Student: This site on cytochrome c from Nitrospinaceae mixes greasy helical side chains with acidic and basic ones. How does an antibody cover the first kind without burying the others unpaired?

The target sequence: MPEENSAELVLMKKKCTICHGLPHPKRHTASQWDPLLVWMTEIMTERKVTYTADEINQIKSYLQRNAR

The starting antibody Fv: VH: EVQLVESGGGLVQPGGSLRLSCAASGFIFSDYAMNWVRQAPGKGLEWVGEINLKAFGGTTHYAESVKGRFTISRDDSKNSLYLQMNSLKTEDTAVYYCARSPGYTDPDISFYNDLDPWGQGTTVTVSS VL: DIVMTQTPLSLSVTPGQPASISCKSSQSLLNSNGINLLNWVLQKPGQSPQRLIYEASNRYSGVPDRFSGSGSGTDFTLKISRVEAEDVGVYYCMQGYGLITFGQGTKLEIK

A model of the two together, with the target as the first chain:
């Protein structure tokens, strides 16, 4: 995983357990990560996983700067 | 409030054409795929087709029963989904719903596959 | 296309009694992440369809806990532990693994 010691990767590991795996940033382009994160937060809400806007922005930034 | 509102239904003769519209509000329309689902009188739900979001290629897929006759399009600037129905048959008589879904990719990377919300439906009657 | 087969097609239940609906798919709906791409949808009389269950077993917000989903791969079940009058309608299983297809529907009535 890119940026192995980053706070963003730690945060993503905590939040992405709902998808059974940690998504690799190279799976999608930067523009594709935008709607994917919208769908991911909807699942988080349905499963009562708490998150803040800052947390989602950190995850988005990490995925997009390391994207395909 | 997330909402979908269909319009454009009516009475049409066999062989005719009709264009349905679906107006979306309360969400970022360009972030989602959209679907058409129909229900013939007294029958179950039948998926008609889908259109992906532009970020994932904007691709369309159709049920075999409508392929070549129906065309799905979208206009993200107008938050609108369309169904152009040509060469209509009596068996196309149904209530037509639009429904939102997450974009589709490979099933092995899909996080969530569901239809929500649904519109209220618009009725198409194909009759002589 | 993935064929979805529901049984029974009609079910008449005394209030307070359980109900069980079976759904079988013509191929596995389990993806490589271990997620079953199978949903349950309810259409109440005179209404648009509404979501009930996602990923075979997870209730959507606002769905009473008397509804439960189970199963994996090709065989799935929706159970209502104690049927209430408001549960009347047609229940559909729906797969999202391939192009979306529905089961035939199961009409639930109160007897």
């Amino acid at each position: 995983m890119p940026e192995e010691n980053s706070a963003e990767l730690v945060l993503m590991k905590k939040k992405c357990t709902i998808c059974h795996g940690l998504p690799h940033p190279k799976r999608h382009t930067a523009s594709q990560w935008d709607p994917l994160l919208v769908w991911m937060t909807e699942i988080m809400t349905e499963r009562k996983v708490t998150y803040t806007a800052d947390e989602i922005n950190q995850i988005k930034s990490y995925l997009q700067r390391n994207a395909r | 409030e997330v909402q979908l509102v269909e319009s454009g239904g009516g009475l049409v003769q066999p062989g005719g054409s009709l264009r349905l519209s679906c107006a979306a509000s309360g969400f970022i329309f360009s972030d989602y795929a959209m679907n058409w689902v129909r229900q013939a009188p007294g029958k179950g739900l039948e998926w008609v087709g889908e259109i992906n979001l532009k970020a994932f290629g904007g691709t369309t897929h159709y049920a075999e029963s409508v392929k070549g006759r129906f065309t799905i399009s979208r206009d993200d600037s107008k938050n609108s989904l369309y169904l152009q129905m040509n060469s209509l048959k009596t068996e196309d008589t149904a209530v037509y719903y639009c429904a939102r879904s997450p974009g589709y990719t490979d099933p092995d990377i899909s996080f969530y596959n569901d239809l929500d919300p649904w519109g209220q439906g618009t009725t198409v009657t194909v009759s002589s | 296309d993935i064929v979805m087969t529901q049984t029974p097609l009609s079910l008449s239940v005394t209030p307070g009694q359980p109900a069980s609906i079976s759904c079988k798919s013509s191929q596995s709906l389990l993806n490589s992440n271990g997620i079953n791409l199978l949903n349950w949808v309810l259409q109440k009389p005179g209404q648009s369809p509404q979501r009930l269950i996602y990923e075979a077993s997870n209730r959507y917000s606002g769905v009473p806990d008397r509804f439960s989903g189970s199963g994996s791969g090709t065989d799935f079940t929706l159970k209502i532990s104690r049927v209430e009058a408001e549960d009347v309608g047609v229940y559909y299983c729906m797969q999202g693994y391939g192009l979306i297809t529905f089961g035939q529907g199961t009409k639930l009535e109160i007897k």

Tutor: It has to match shape and charge together. All structures and binding outcomes here come from computation, not experiment. Numbering is sequential along each chain. Antibody residues carry HC for heavy chain or LC for light chain, and unprefixed residues are the target's. Each mutant is built on, and compared with, the best design so far, the incumbent.

Student: HC Phe56, in CDR-H2, lies against Gln32, Leu36 and Trp39. What does HC Phe56 to Tyr do?

Tutor: It is predicted to weaken binding greatly, so the starting design stays. No reliable bound arrangement emerges, which leaves no contacts to explain the loss.

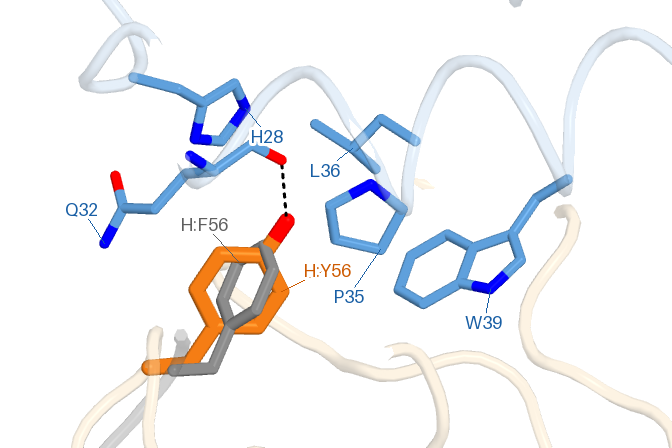
HC Phe56 to Tyr, with the old side chain gray, the new one orange, and target residues including Gln32, Leu36 and Trp39 blue. The close-ups each come from a single predicted structure, whose polar contacts are dashed; a bond that most other predictions lack is treated as absent in the text.

Student: LC Ile35, in CDR-L1, grazes Cys19 and His20. What about LC Ile35 to Leu?

Tutor: That mutant is a poorer predicted binder and is dropped. Leucine does settle against His20, so the contacts offer no clear reason.

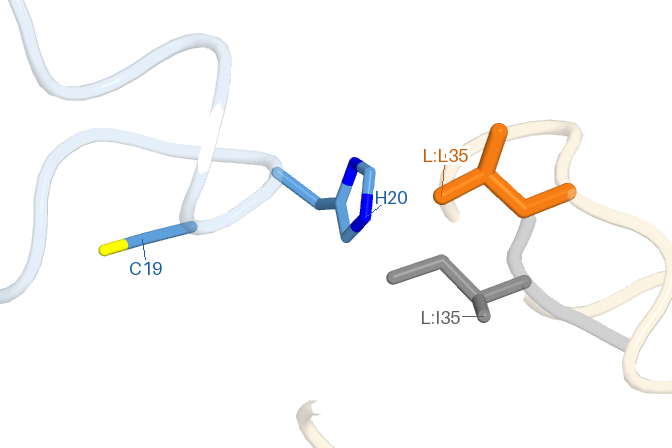
LC Ile35 to Leu, with target Cys19 and His20.

Student: HC Asp31, in CDR-H1, touches Pro35, and its backbone hydrogen-bonds to Trp39. How does HC Asp31 to Tyr fare?

Tutor: It is predicted to strengthen binding, and this mutant becomes the incumbent. Tyrosine keeps those interactions and also reaches Asp34 and Val38. The ring probably covers more of the helix, and removing a negative charge near Asp34 may help too.

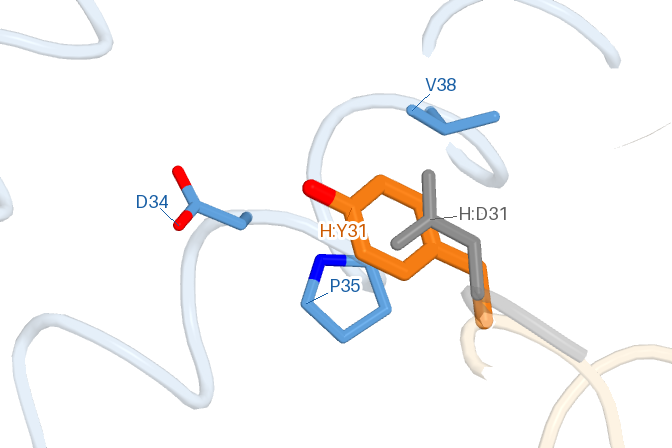
HC Asp31 to Tyr, with target Asp34, Pro35 and Val38.

Student: In CDR-H3, HC Gly103 only brushes Trp39. What follows from HC Gly103 to Val?

Tutor: The predicted effect is negative, so glycine stays. Valine reaches Leu36, but Trp39 loses its hydrogen bond to HC Tyr31 and its packing with HC Tyr32 and HC Leu53. The added bulk seems to disturb the fit around the tryptophan.

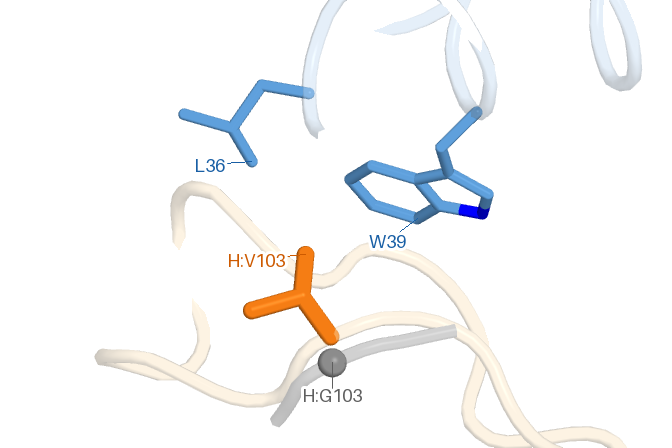
HC Gly103 to Val, with target Leu36 and Trp39.

Student: And LC Ser61 to Arg, in CDR-L2? In the incumbent, that serine hardly meets Glu46.

Tutor: Predicted binding is essentially unchanged, and the incumbent stands. The arginine hydrogen-bonds to Glu46 through its backbone, while HC Thr105 gains contact with His28. The new charge forms no salt bridge, which may be why it adds little.

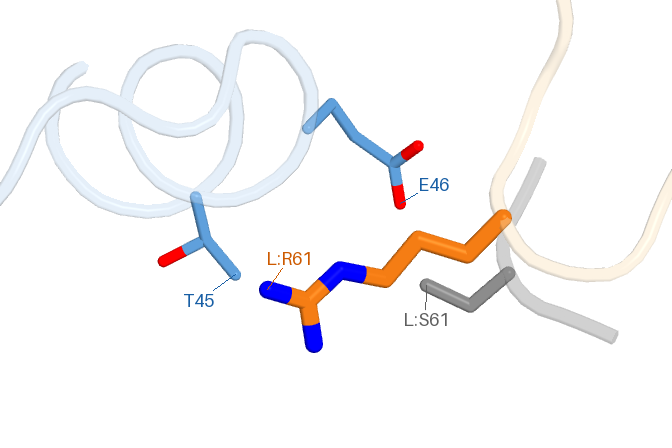
LC Ser61 to Arg, with target Thr45 and Glu46.

Student: Suppose HC Asp106 to Ile comes with LC Asn33 to Pro. The aspartate forms a salt bridge with Arg27, and the asparagine rests on His20.

Tutor: Together they are predicted to be damaging, and neither is kept. Proline still meets His20, but isoleucine finds no lasting contact. HC Asp108 takes over the bridge to Arg27, while HC Ile109 loses touch with that arginine. Disruption there is a plausible cause, though the proline could also be responsible.

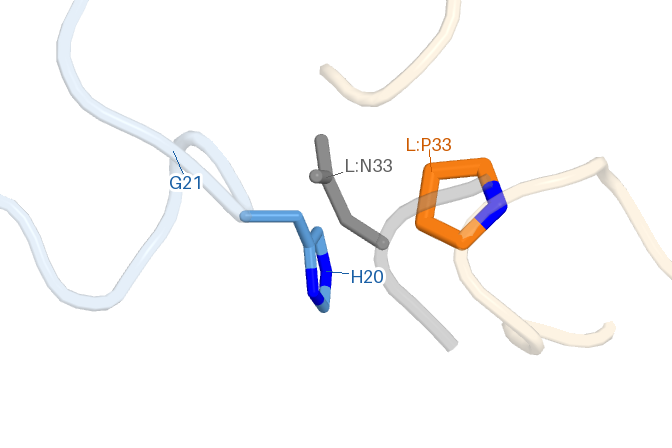
LC Asn33 to Pro, with target His20 and Gly21.

Student: LC Tyr60, in CDR-L2, leans on Glu46. Does LC Tyr60 to Phe matter?

Tutor: It is predicted to be tolerated, without gain, so tyrosine remains. Phenylalanine leans on Glu46 too, suggesting that the ring provides the contact and the hydroxyl contributes little.

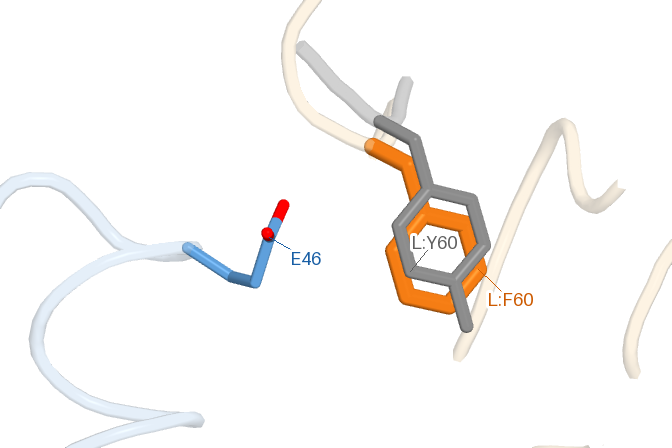
LC Tyr60 to Phe, with target Glu46.

Student: What about HC Gly103 to Arg, at the glycine that skims Trp39?

Tutor: This is a poorer predicted binder and is set aside. Arginine itself still only skims Trp39. HC Tyr104 gains contacts with His28 and Leu36, but HC Phe56 comes off Trp39 and HC Ile109 off Arg27. The loop apparently rearranges to house the long side chain, at a net cost.

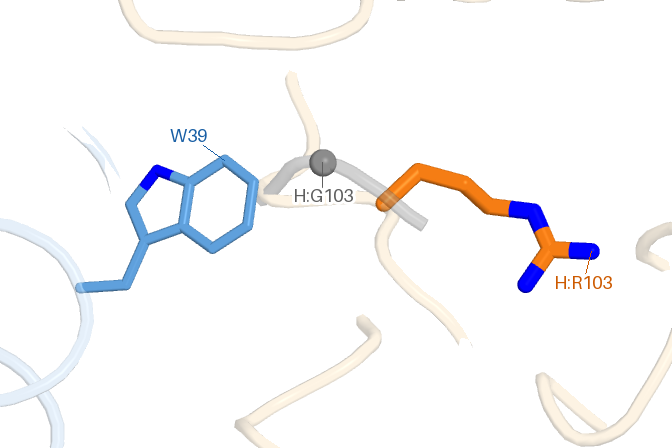
HC Gly103 to Arg, with target Trp39.

Student: Now take HC Gly103 to Asn with HC Phe111 to Leu. The glycine has little contact, whereas the phenylalanine, also in CDR-H3, covers Leu36, Trp39, Met40 and Ile43.

Tutor: The predicted effect is strongly negative, and the incumbent holds. The complex cannot be modelled with confidence. A smaller side chain may leave that hydrophobic patch underfilled, or asparagine may crowd the loop; this pair cannot separate those explanations.

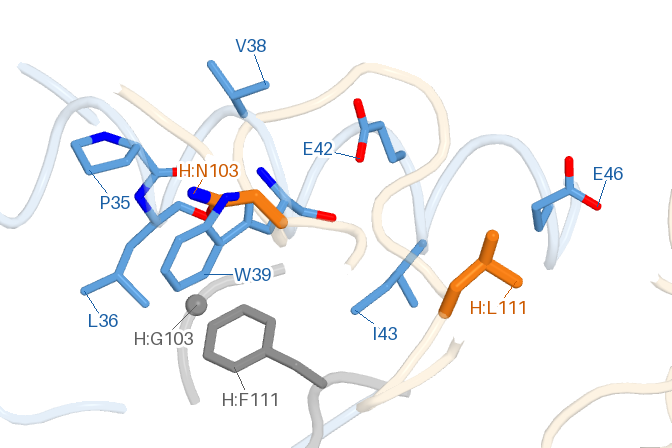
HC Phe111 to Leu and HC Gly103 to Asn, laid onto the earlier design's pose, with target residues including Leu36, Trp39 and Ile43.

Student: HC Ile109, in CDR-H3, lies along Arg27. What does HC Ile109 to Trp give?

Tutor: About the same predicted binding, so it is not adopted. The tryptophan leaves Arg27 for Pro23, Trp33, Leu36 and Met40. Its wider hydrophobic contact may only repay the cost of accommodating a large ring.

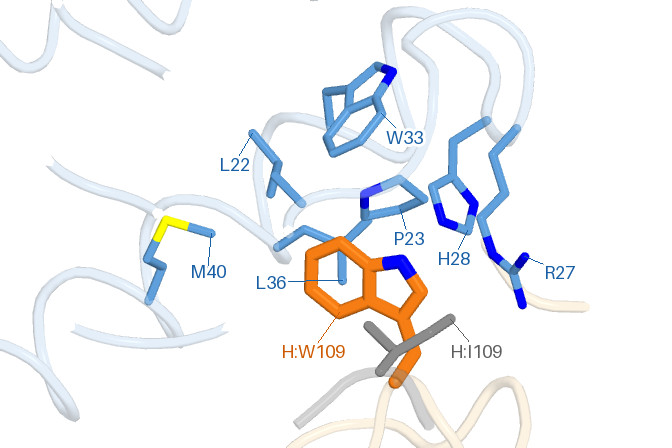
HC Ile109 to Trp, with target residues including Pro23, Arg27, Trp33, Leu36 and Met40.

Student: HC Leu53, in CDR-H2, sits against Pro35 and Trp39. How about HC Leu53 to Phe?

Tutor: It is predicted to be severely damaging, and leucine stays. The ring keeps the same partners, and HC Ala55 gains packing with Gln32 and LC Glu55 with His20. However, HC Tyr32 loses its packing against Glu42, and HC Phe56 against Trp39. The larger side chain probably displaces its neighbours.

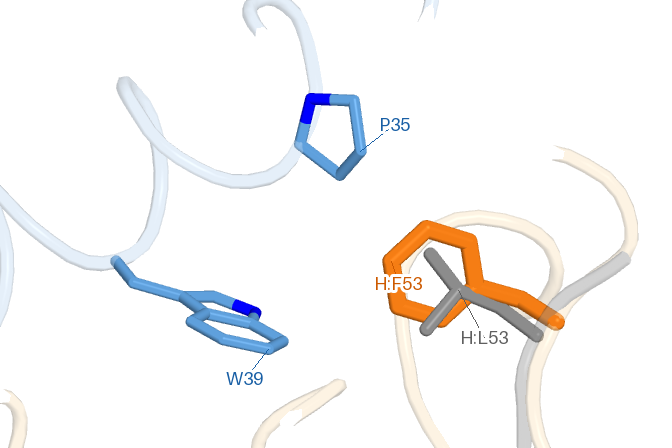
HC Leu53 to Phe, with target Pro35 and Trp39.

Student: What does HC Phe56 to Tyr do with HC Tyr31 present? The phenylalanine still contacts Gln32, Leu36 and Trp39.

Tutor: Here it is predicted to be tolerated, though with no advantage to carry forward. Tyrosine retains Gln32 and Trp39, gives up Leu36, and hydrogen-bonds to the Gln32 backbone, perhaps an even trade. The earlier large loss may therefore reflect the different background or uncertainty in the modelling.

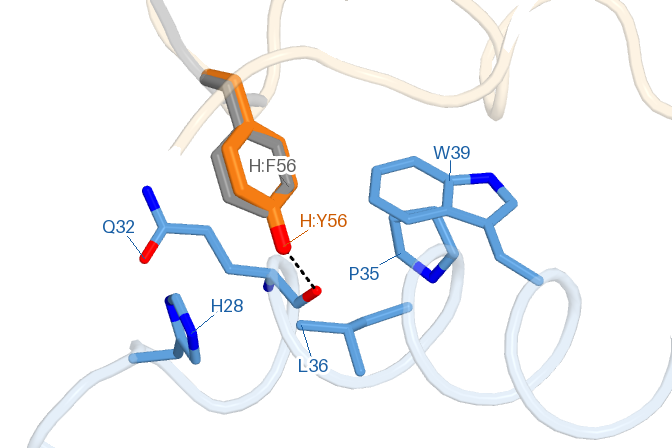
HC Phe56 to Tyr, with target His28, Gln32, Pro35, Leu36 and Trp39.

Student: And LC Ile35 to Leu in this background, where isoleucine just grazes His20?

Tutor: The predicted effect is neutral this time, and isoleucine stays. Leucine makes only glancing contact with His20 and Arg47. In neither background does moving the side chain's branch point help.

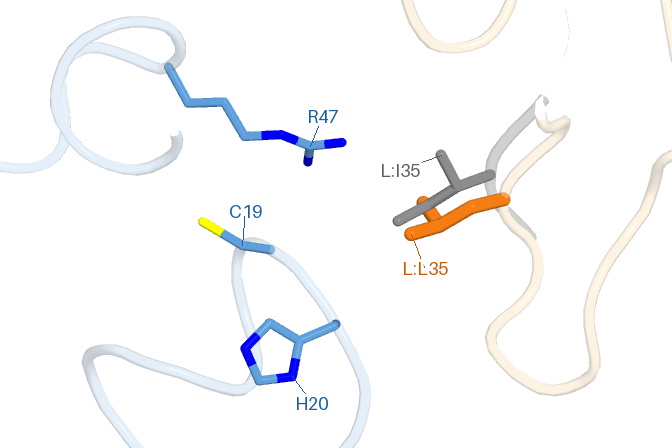
LC Ile35 to Leu, with target Cys19, His20 and Arg47.

Student: Back at the isoleucine lying along Arg27, what comes of HC Ile109 to Asp?

Tutor: The mutant is a better predicted binder and takes over as incumbent. Aspartate forms a salt bridge with Arg27. Complementing that charge appears more useful than the extra hydrophobic surface tryptophan offers.

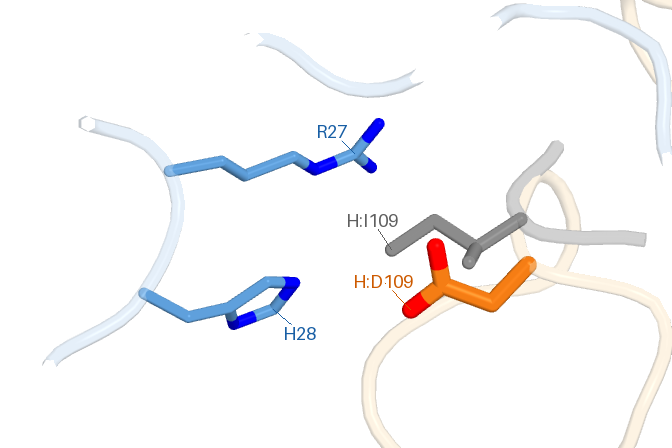
HC Ile109 to Asp, with target Arg27 and His28.

Student: HC Gly103 still scarcely reaches Trp39. What happens with HC Gly103 to Tyr?

Tutor: It is predicted to weaken binding sharply and is discarded. Tyrosine contacts Leu36 and Trp39, but HC Phe56 loses Trp39. As with valine and arginine, a side chain here seems to cost existing contacts with that tryptophan.

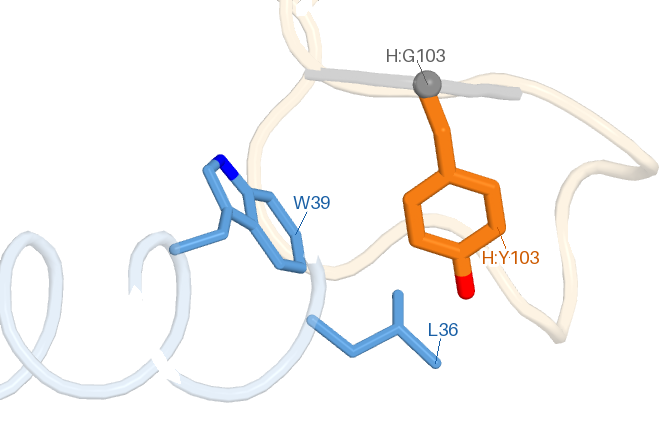
HC Gly103 to Tyr, with target Leu36 and Trp39.

Student: Consider HC Tyr32 to Phe, in CDR-H1, with HC Pro102 to Tyr, in CDR-H3. Both old residues touch Trp39, and HC Tyr32 also lies against Glu42 and hydrogen-bonds to it.

Tutor: The pair is predicted to be advantageous, and both enter the incumbent. HC Phe32 lacks the hydrogen bond but contacts Val38, Trp39 and Glu42, while HC Tyr102 spans Trp39 and Ile43. Elsewhere, HC Arg100 forms a salt bridge with Glu42, HC Ser110 meets His20, and LC Tyr54 leaves Glu46. Fuller hydrophobic coverage and a charged partner for Glu42 could explain the gain, but neither substitution can be credited alone.

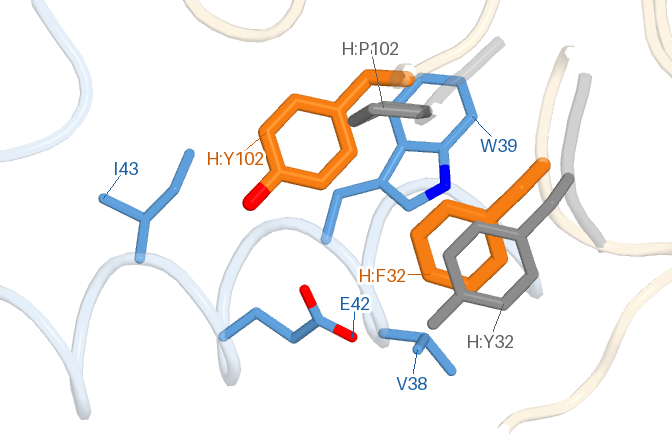
HC Tyr32 to Phe and HC Pro102 to Tyr, with target Val38, Trp39, Glu42 and Ile43.

Student: HC Ser110, in CDR-H3, now rests against Cys19 and His20. What about HC Ser110 to Pro?

Tutor: Predicted binding hardly moves, so serine is retained. Proline makes no consistent target contact, and the backbone hydrogen bond from LC Ser61 to Glu46 disappears. New packing of HC Thr105 against Trp39 and HC Tyr112 against Ile43 may compensate.

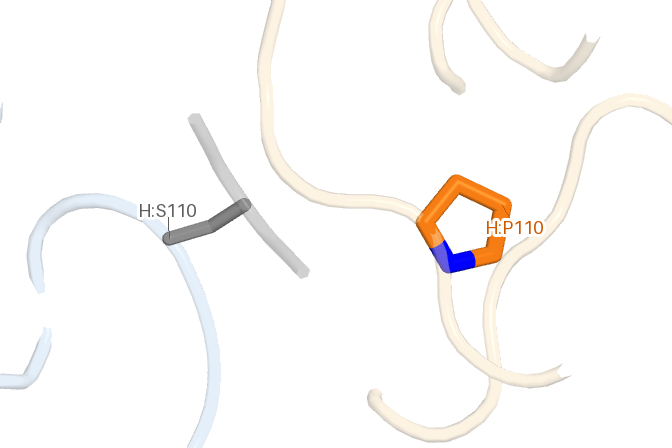
HC Ser110 to Pro, with the old binder laid onto the new pose and no target residue near enough to draw.

Student: Which design comes out best overall?

Tutor: The one combining HC Asp31 to Tyr, HC Tyr32 to Phe, HC Pro102 to Tyr and HC Ile109 to Asp, with LC unchanged. It is a far better predicted binder than the start, and its interface is modelled confidently.

Its sequence: VH: EVQLVESGGGLVQPGGSLRLSCAASGFIFSYFAMNWVRQAPGKGLEWVGEINLKAFGGTTHYAESVKGRFTISRDDSKNSLYLQMNSLKTEDTAVYYCARSYGYTDPDDSFYNDLDPWGQGTTVTVSS VL: DIVMTQTPLSLSVTPGQPASISCKSSQSLLNSNGINLLNWVLQKPGQSPQRLIYEASNRYSGVPDRFSGSGSGTDFTLKISRVEAEDVGVYYCMQGYGLITFGQGTKLEIK

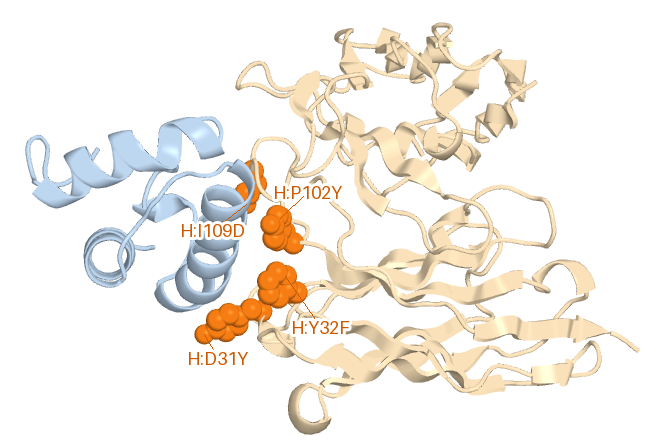
The whole final complex, with the target pale blue, the binder pale orange, and side chains that differ from the start as orange spheres.

Student: So what does this target want from a binder?

Tutor: The predictions favor close hydrophobic packing around Trp39 and its helical neighbours, from Pro35 to Ile43. Aromatic rings at HC positions 31, 32, 56, 102 and 111 supply it, alongside the smaller HC Leu53, although the substitutions at HC 32, 102 and 111 are assessed only in pairs.

Around that patch, they favor complementary charges: HC Arg100 with Glu42, LC Arg51 with Glu46, LC Glu55 with Arg47, and HC Asp106 with Arg27. Aspartate is also favored at HC 109, though its own bridge to Arg27 is not evident in the final complex.

They disfavor adding bulk at HC Gly103 or placing phenylalanine at HC 53. Extra contacts count for little in these predictions when they come at the expense of the existing fit around Trp39.